# Substitution by substitution: a minibinder against FabG

The target was bacterial FabG, or 3-oxoacyl-[acyl-carrier-protein] reductase: MAMQGSPEPFAEFTSTSLETWNLSIARNLTTAFLLTQGVLPGMLARGYGRIVNISSTTGTRASNKGEAAYSAAKAGMVGMNMSLALEVAHQGITVNSVAPGWIATGSTTPDEVKAALSTPLGRAGRPEEVAAAVVFLASPEASYITGELLVVDGGNCLVENKPN

The starting design was a 75-residue minibinder: MAEMVIEDGGFLYFLVGDLEKDVVRIYIHGKKEDIPKSPLYGKIVEKKDADVEYDEEKEILTITMKLSDFQKINQ

Modelled complex:
């Protein structure tokens, strides 16, 4: 079974403890909220800022069995950012998300490698390819992009007819 | 992989969670003499139980703290 998308252990929905659920929300969503809340006053005072969340295709375009809390958190980042983007638009601040798909890391399993080969681009993405999207959104030149989600997945979530 | 990247006041901040250690890592890119001027530095390092390391070559400060302490950073 392909478990790509979440680094967290599989958690069957009917047996997910509240503690497991809350921890996933805390790690993946609440931390982003708190850091943003902490830095935002300075951005407002200077009239400039760039906020880029690292979401996921999991929760925003697709998901996997056993990843409900993670999916909720990653989708929640996008929703949170849209509301914030509206609040701060007049202040020279943009708020965006990047949704990585299959990205090759040093700990990628054989099943994950096989799944990545099925992407339209025929490979996993590289960490620097995600970083390039993030750097652009964080740049002064991205001044007219806000409240957006940029999917970096090699086209994988466009596919209707999945390989076996 | 970072969970968030922020550009503010000439500083880049990276937020990274560590699932196995229940910690959060914040990376601040900047010169050693400039980093204490960052609003977030004082909020976290001076008032919370955090571990701090600076890499002179990469010009990156790493702040490591428990998730439970991070949840109180704005209090």
């Amino acid at each position: 079974m392909a478990m790509q998308g979440s680094p967290e252990p599989f958690a069957e929905f009917t047996s997910t403890s509240l503690e497991t659920w809350n921890l996933s929300i805390a790690r993946n969503l609440t931390t982003a909220f708190l850091l943003t809340q902490g830095v935002l006053p300075g951005m407002l005072a200077r009239g400039y800022g760039r906020i880029v969340n690292i979401s996921s295709t999991t929760g925003t375009r697709a998901s996997n069995k056993g990843e409900a809390a993670y999916s909720a958190a990653k989708a929640g980042m996008v929703g949170m950012n849209m509301s914030l983007a509206l609040e701060v638009a007049h202040q020279g601040i943009t708020v965006n998300s990047v949704a990585p798909g299959w990205i090759a890391t040093g700990s990628t399993t054989p099943d994950e490698v096989k799944a990545a080969l099925s992407t339209p681009l025929g490979r996993a993405g590289r960490p620097e390819e995600v970083a390039a999207a993030v750097v652009f959104l964080a740049s002064p030149e991205a001044s007219y992009i806000t409240g957006e989600l940029l999917v970096v997945d090699g086209g994988n979530c466009l596919v209707e007819n999945k390989p076996n | 992989m970072a969970e968030m990247v922020i550009e503010d006041g000439g500083f880049l901040y990276f937020l990274v969670g560590d699932l196995e250690k229940d910690v959060v890592r914040i990376y601040i890119h900047g010169k050693k003499e400039d980093i204490p001027k960052s609003p977030l530095y004082g909020k976290i390092v001076e008032k919370k139980d955090a571990d701090v390391e600076y890499d002179e070559e990469k010009e990156i400060l790493t702040i490591t703290m428990k998730l439970s302490d991070f949840q109180k950073i704005n209090q």

In the starting model, the binder's first strand paired with the target's strand from R50 to I54. Its second strand and two helices lay against a helical stretch of the target that includes T31, L34, L35 and V39. All structures and outcomes here were computed from structure predictions, not measured.

## 1. M4Y

Carrying M4Y, the binder was predicted to attach less firmly than the starting design. Its M4 had sat on the first strand against the target's A32, L35 and N53. Tyrosine kept those contacts, reached I51 and hydrogen-bonded to T36, while the binder's E3 lost its hydrogen bond to the target's T31. A rigid ring may suit this spot less well than flexible methionine.

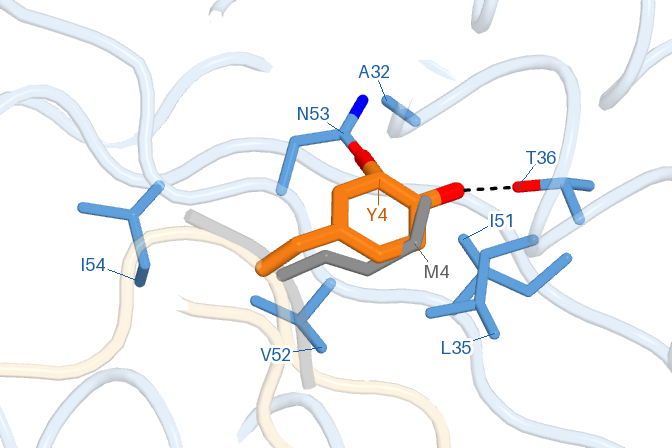
M4Y near the target's L35, T36 and N53, with the old side chain gray, the new one orange and target residues blue. Dashes in these pictures mark polar contacts in a single prediction; the text follows the consensus of the predictions, so the two can differ.

## 2. V5L+I6T+L40F

In this model, V5L+I6T+L40F left the binder far worse at binding, with no reliable placement on the target. The binder's V5 had paired with the target's V52, and its I6 and L40 had both touched L35 and V39. Polar threonine might be a poor match for that greasy patch, but the three effects could not be separated.

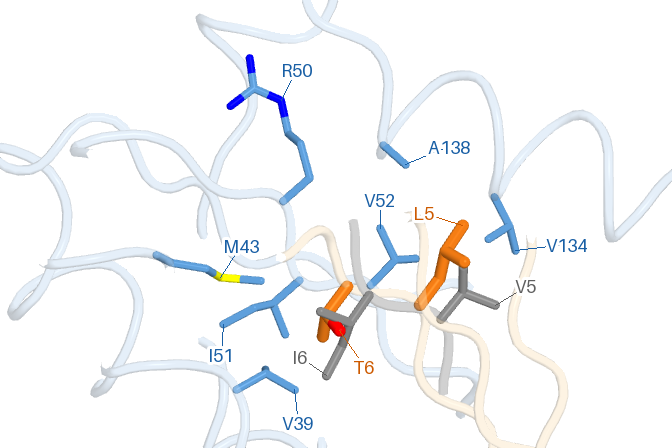
V5L and I6T beside the target's V39, M43, I51, V52 and V134.

## 3. K43Y

In silico, the K43Y variant's affinity was on par with the current lead's, so the starting design stayed. Lysine and tyrosine both rested on the target's G38 from the binder's first helix, and the ring found no new partner.

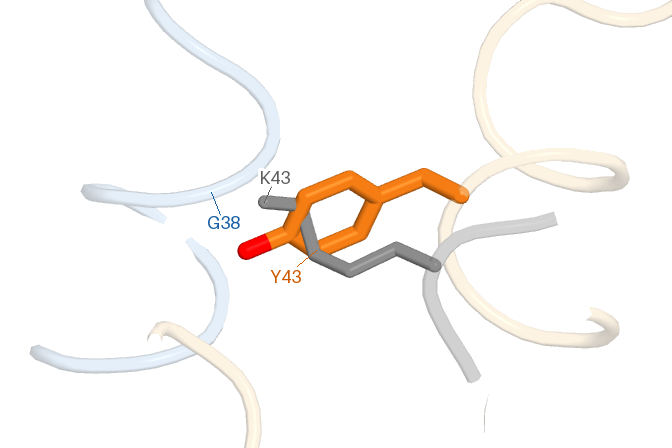
K43Y next to the target's G38.

## 4. E3H

The sequence containing E3H was predicted to bind about as tightly as the current lead. Histidine exchanged a hydrogen bond to the target's T31 for one to the backbone of R27. The main-chain pairing with the target's I54 survived, and may matter more than the side chain.

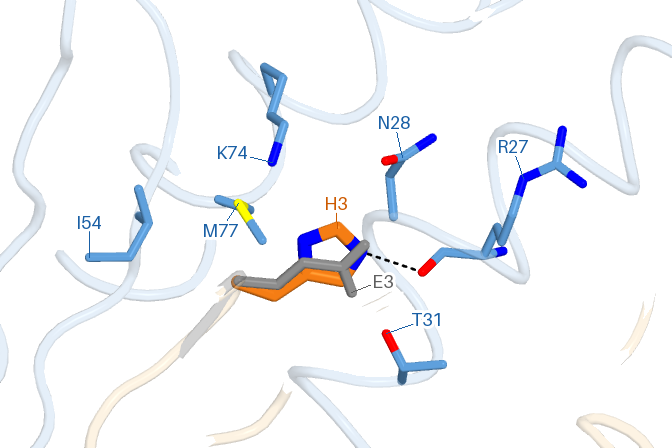
E3H with the target's R27, T31 and I54.

## 5. M4W

The takeaway for M4W was that predicted binding deteriorated sharply. Tryptophan kept methionine's partners and added the target's T36, I51, M77, M80 and N81, while the binder's E3 again let go of T31. With tyrosine also faring poorly, the likely lesson was that bulky rings crowd this site, however many neighbors they touch.

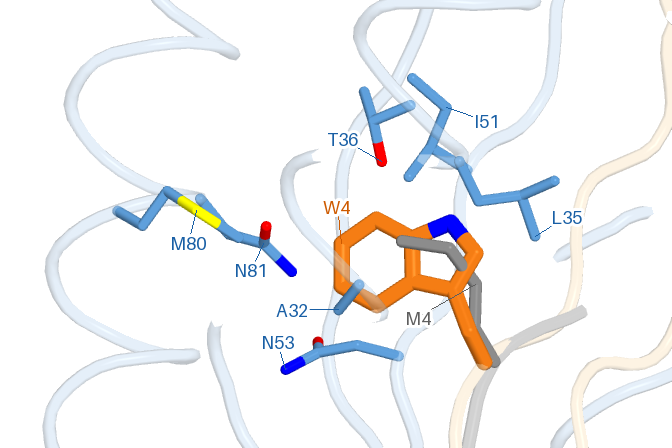
M4W among the target's L35, T36, I51, M80 and N81.

## 6. I6D+G9Q+L40V

With I6D+G9Q+L40V, the binder was expected to attach far less firmly, and the model found no convincing complex. Aspartate put a charge where the binder's I6 had met the target's L35, V39, M43 and I51, which was plausibly costly. However, the binder's L40 also shrank, and its loop residue G9, which had grazed the target's R46, grew.

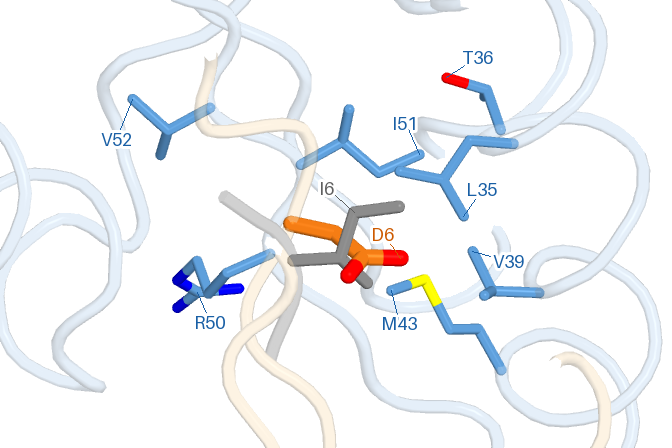
I6D facing the target's L35, V39, M43 and I51.

## 7. P39T

P39T appeared to leave the modelled binder better at binding, and this mutant became the current lead. In the binder's first helix, proline had only brushed the target's R46, and threonine added faint contact with G38 and V39. Such light touches did not explain the gain. The binder's E3 also lost its bond to the target's T31, so that bond seemed dispensable.

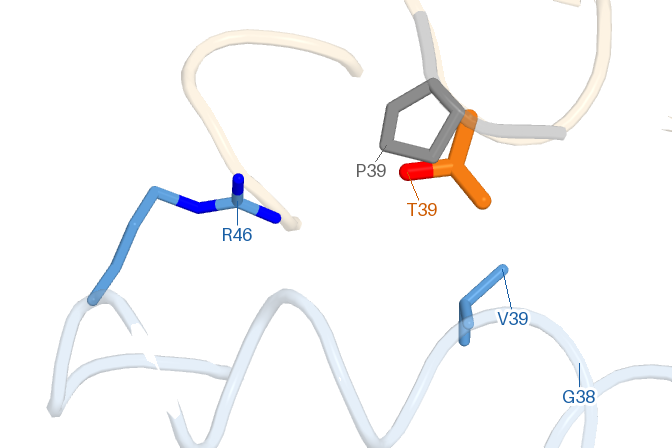
P39T near the target's G38, V39 and R46.

## 8. E3W+D18Q+L40W

The computed affinity of E3W+D18Q+L40W declined relative to the current lead. The binder's W3 kept the pairing with the target's I54, and its Q18 just reached T31. The binder shifted, however, and its positions 6 and 40 both lost the target's L35, while L15 lost T31. That disrupted packing may have been the cost, though no single substitution could be blamed.

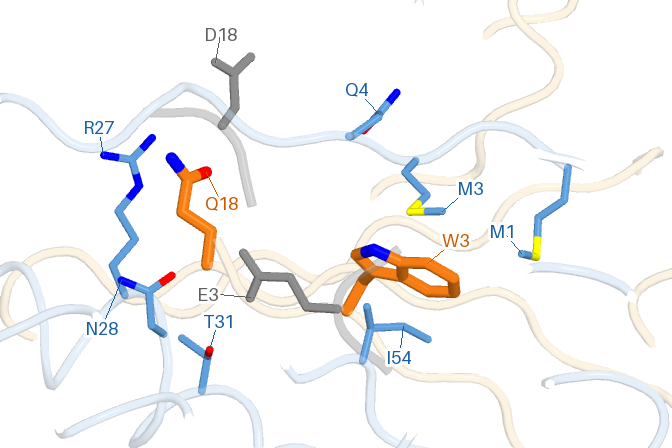
E3W and D18Q with the target's M1, R27, T31 and I54.

## 9. G17M

The sequence containing G17M bound more tightly in the prediction and took over as the current lead, retaining P39T. Glycine on the binder's second strand had made no lasting contact, whereas methionine lay against the target's R27. The binder's Y13 also reached the target's V39. A nonpolar side chain probably helped by filling unused space.

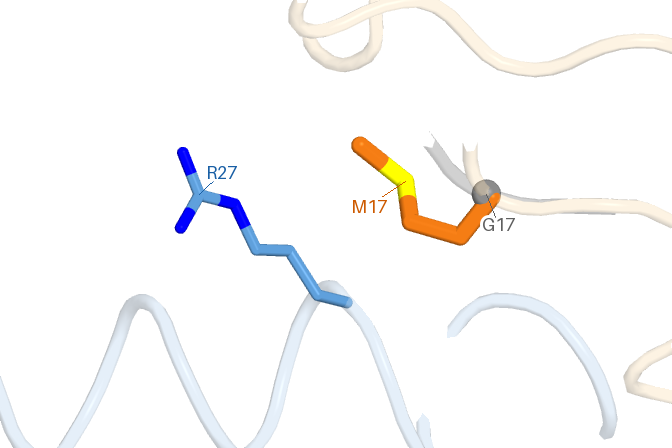
G17M beside the target's R27.

## 10. N74S

For N74S, the takeaway was a steep fall in predicted binding. Near the binder's C-terminus, asparagine had hydrogen-bonded to the target's Q37 and the backbone of L34. Serine barely reached either, suggesting that polarity was not enough without the length to deliver it.

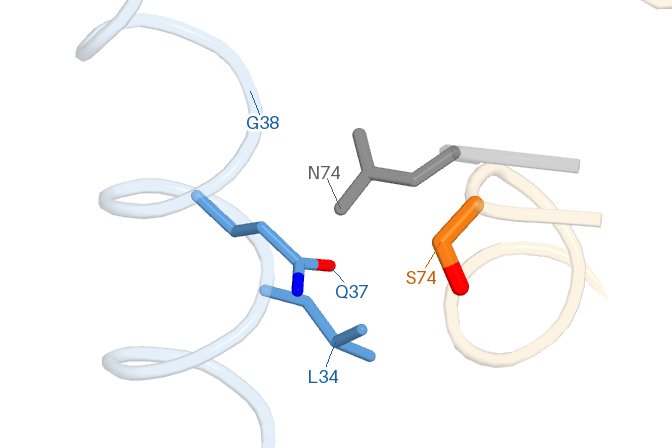
N74S by the target's L34, Q37 and G38.

## 11. E7K+D8Y+I73F

Carrying E7K+D8Y+I73F, the binder was predicted to hold on less firmly. Its K7 kept the pairing with the target's R50, but Y8 traded a salt bridge to R46 for packing against G42, M43 and R46. The binder's F73 gave up isoleucine's contact with the target's L34, and the pose moved. Any of these changes could have contributed.

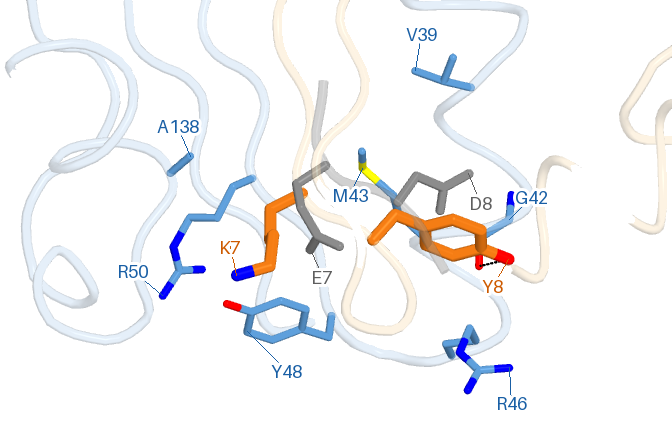
E7K and D8Y near the target's M43, R46 and R50.

## 12. E7R

In this model, E7R left the binder no better or worse at binding, and it was not kept. Arginine preserved the first strand's pairing with the target's R50, leaned on Y48 and hydrogen-bonded to the backbone of A138. Those additions brought no evident benefit.

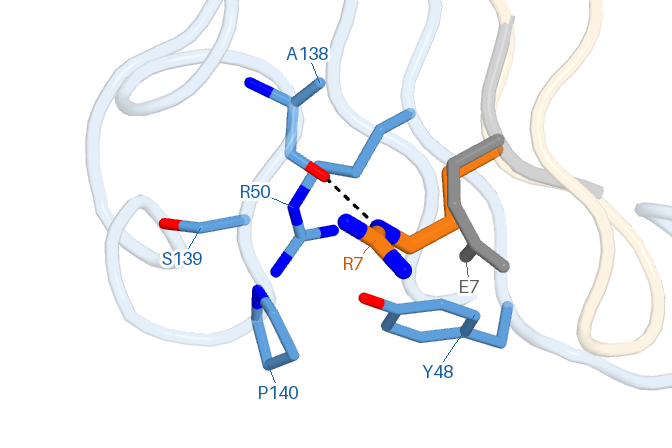
E7R with the target's Y48, R50 and A138.

## 13. K43Q+F70L+N74L

In silico, the affinity of K43Q+F70L+N74L fell far below the current lead's. The binder's Q43 gained a hydrogen bond to the backbone of the target's G38. But L70, on the binder's second helix, lost phenylalanine's contacts with the target's T31, L34 and L35, and L74 could not make asparagine's side-chain hydrogen bonds. The latter echoed N74S, although the blame could be shared.

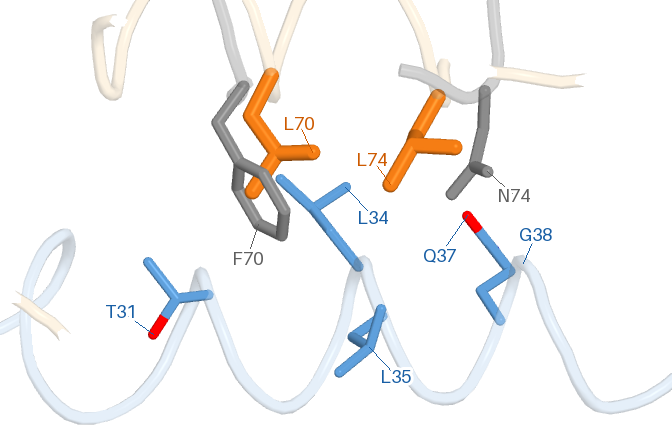
F70L and N74L along the target's T31, L34, L35 and Q37.

## 14. E7R+K21D+D49N

The sequence containing E7R+K21D+D49N was predicted to bind more tightly and became the current lead. The binder's R7 reached the target's Y48 and A138 as in mutant 12, and now also P140. Binder loop positions 21 and 49 made no steady target contact before or after. The pose shifted, with the binder's M1 and A2 forming backbone hydrogen bonds to the target's R27, N28 and T31. Since E7R alone had been neutral, the loop substitutions probably contributed indirectly, alone or together with it.

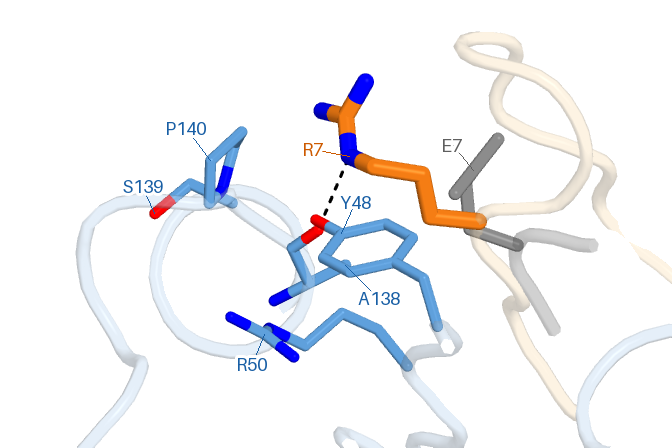
E7R beside the target's Y48, R50, A138 and P140.

## 15. F70S

The takeaway for F70S was much weaker predicted binding. Phenylalanine had rested on the target's L34, which serine hardly touched, and the binder's L67 lost that residue too. This single substitution suggested that the second helix needs a large hydrophobic group here.

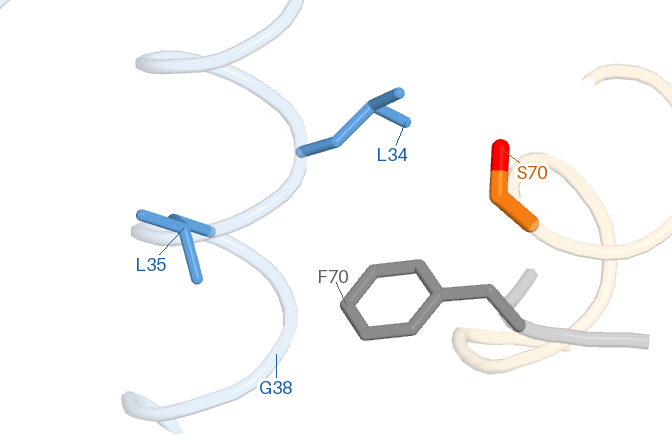
F70S near the target's L34, L35 and G38.

## 16. E3R+M17F+E20Y

With E3R+M17F+E20Y, the binder was expected to attach about as firmly, and the current lead stood. Its R3 still paired with the target's I54, and F17 covered T31, L34 and L35, where methionine had by then settled. The binder's position 20 remained without a steady target contact.

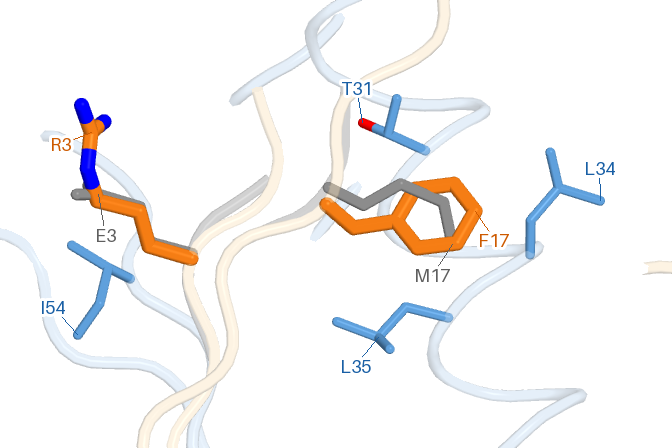
E3R and M17F with the target's T31, L34, L35 and I54.

## What the predictions favor against FabG

The best design was mutant 14, which carried E7R+G17M+K21D+P39T+D49N. It had a confidently modelled interface and far better predicted binding than the start: MAEMVIRDGGFLYFLVMDLEDDVVRIYIHGKKEDIPKSTLYGKIVEKKNADVEYDEEKEILTITMKLSDFQKINQ

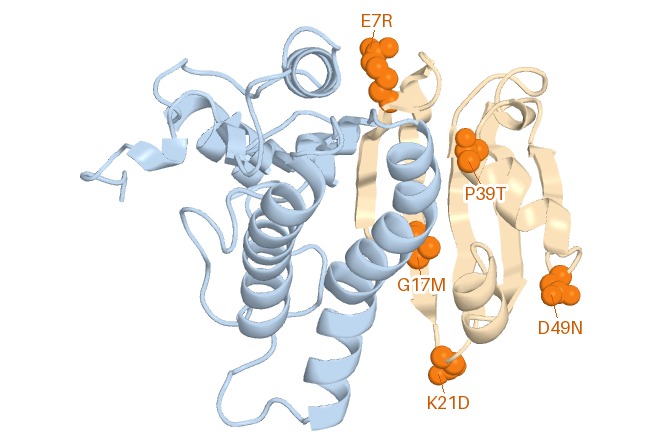
The final complex, with the target pale blue, the binder pale orange and side chains that differ from the start as orange spheres.

The predictions favored a strand that pairs binder positions 3, 5 and 7 with the target's I54, V52 and R50. Side chains at 3 and 7 had some latitude. Position 4 preferred methionine to bulky aromatics, despite their extra contacts. Hydrophobic I6 and L40 and the salt bridge from D8 to the target's R46 look worth keeping, though they were only changed in combinations.

Along the target's helix, the predictions favored methionine over glycine at binder position 17, with phenylalanine apparently tolerated, and threonine over proline at 39. They also favored a large nonpolar F70 against the target's L34, and N74 for hydrogen bonds around the target's Q37. Small polar replacements at 70 or 74 are best avoided, as each alone sharply lowered predicted binding.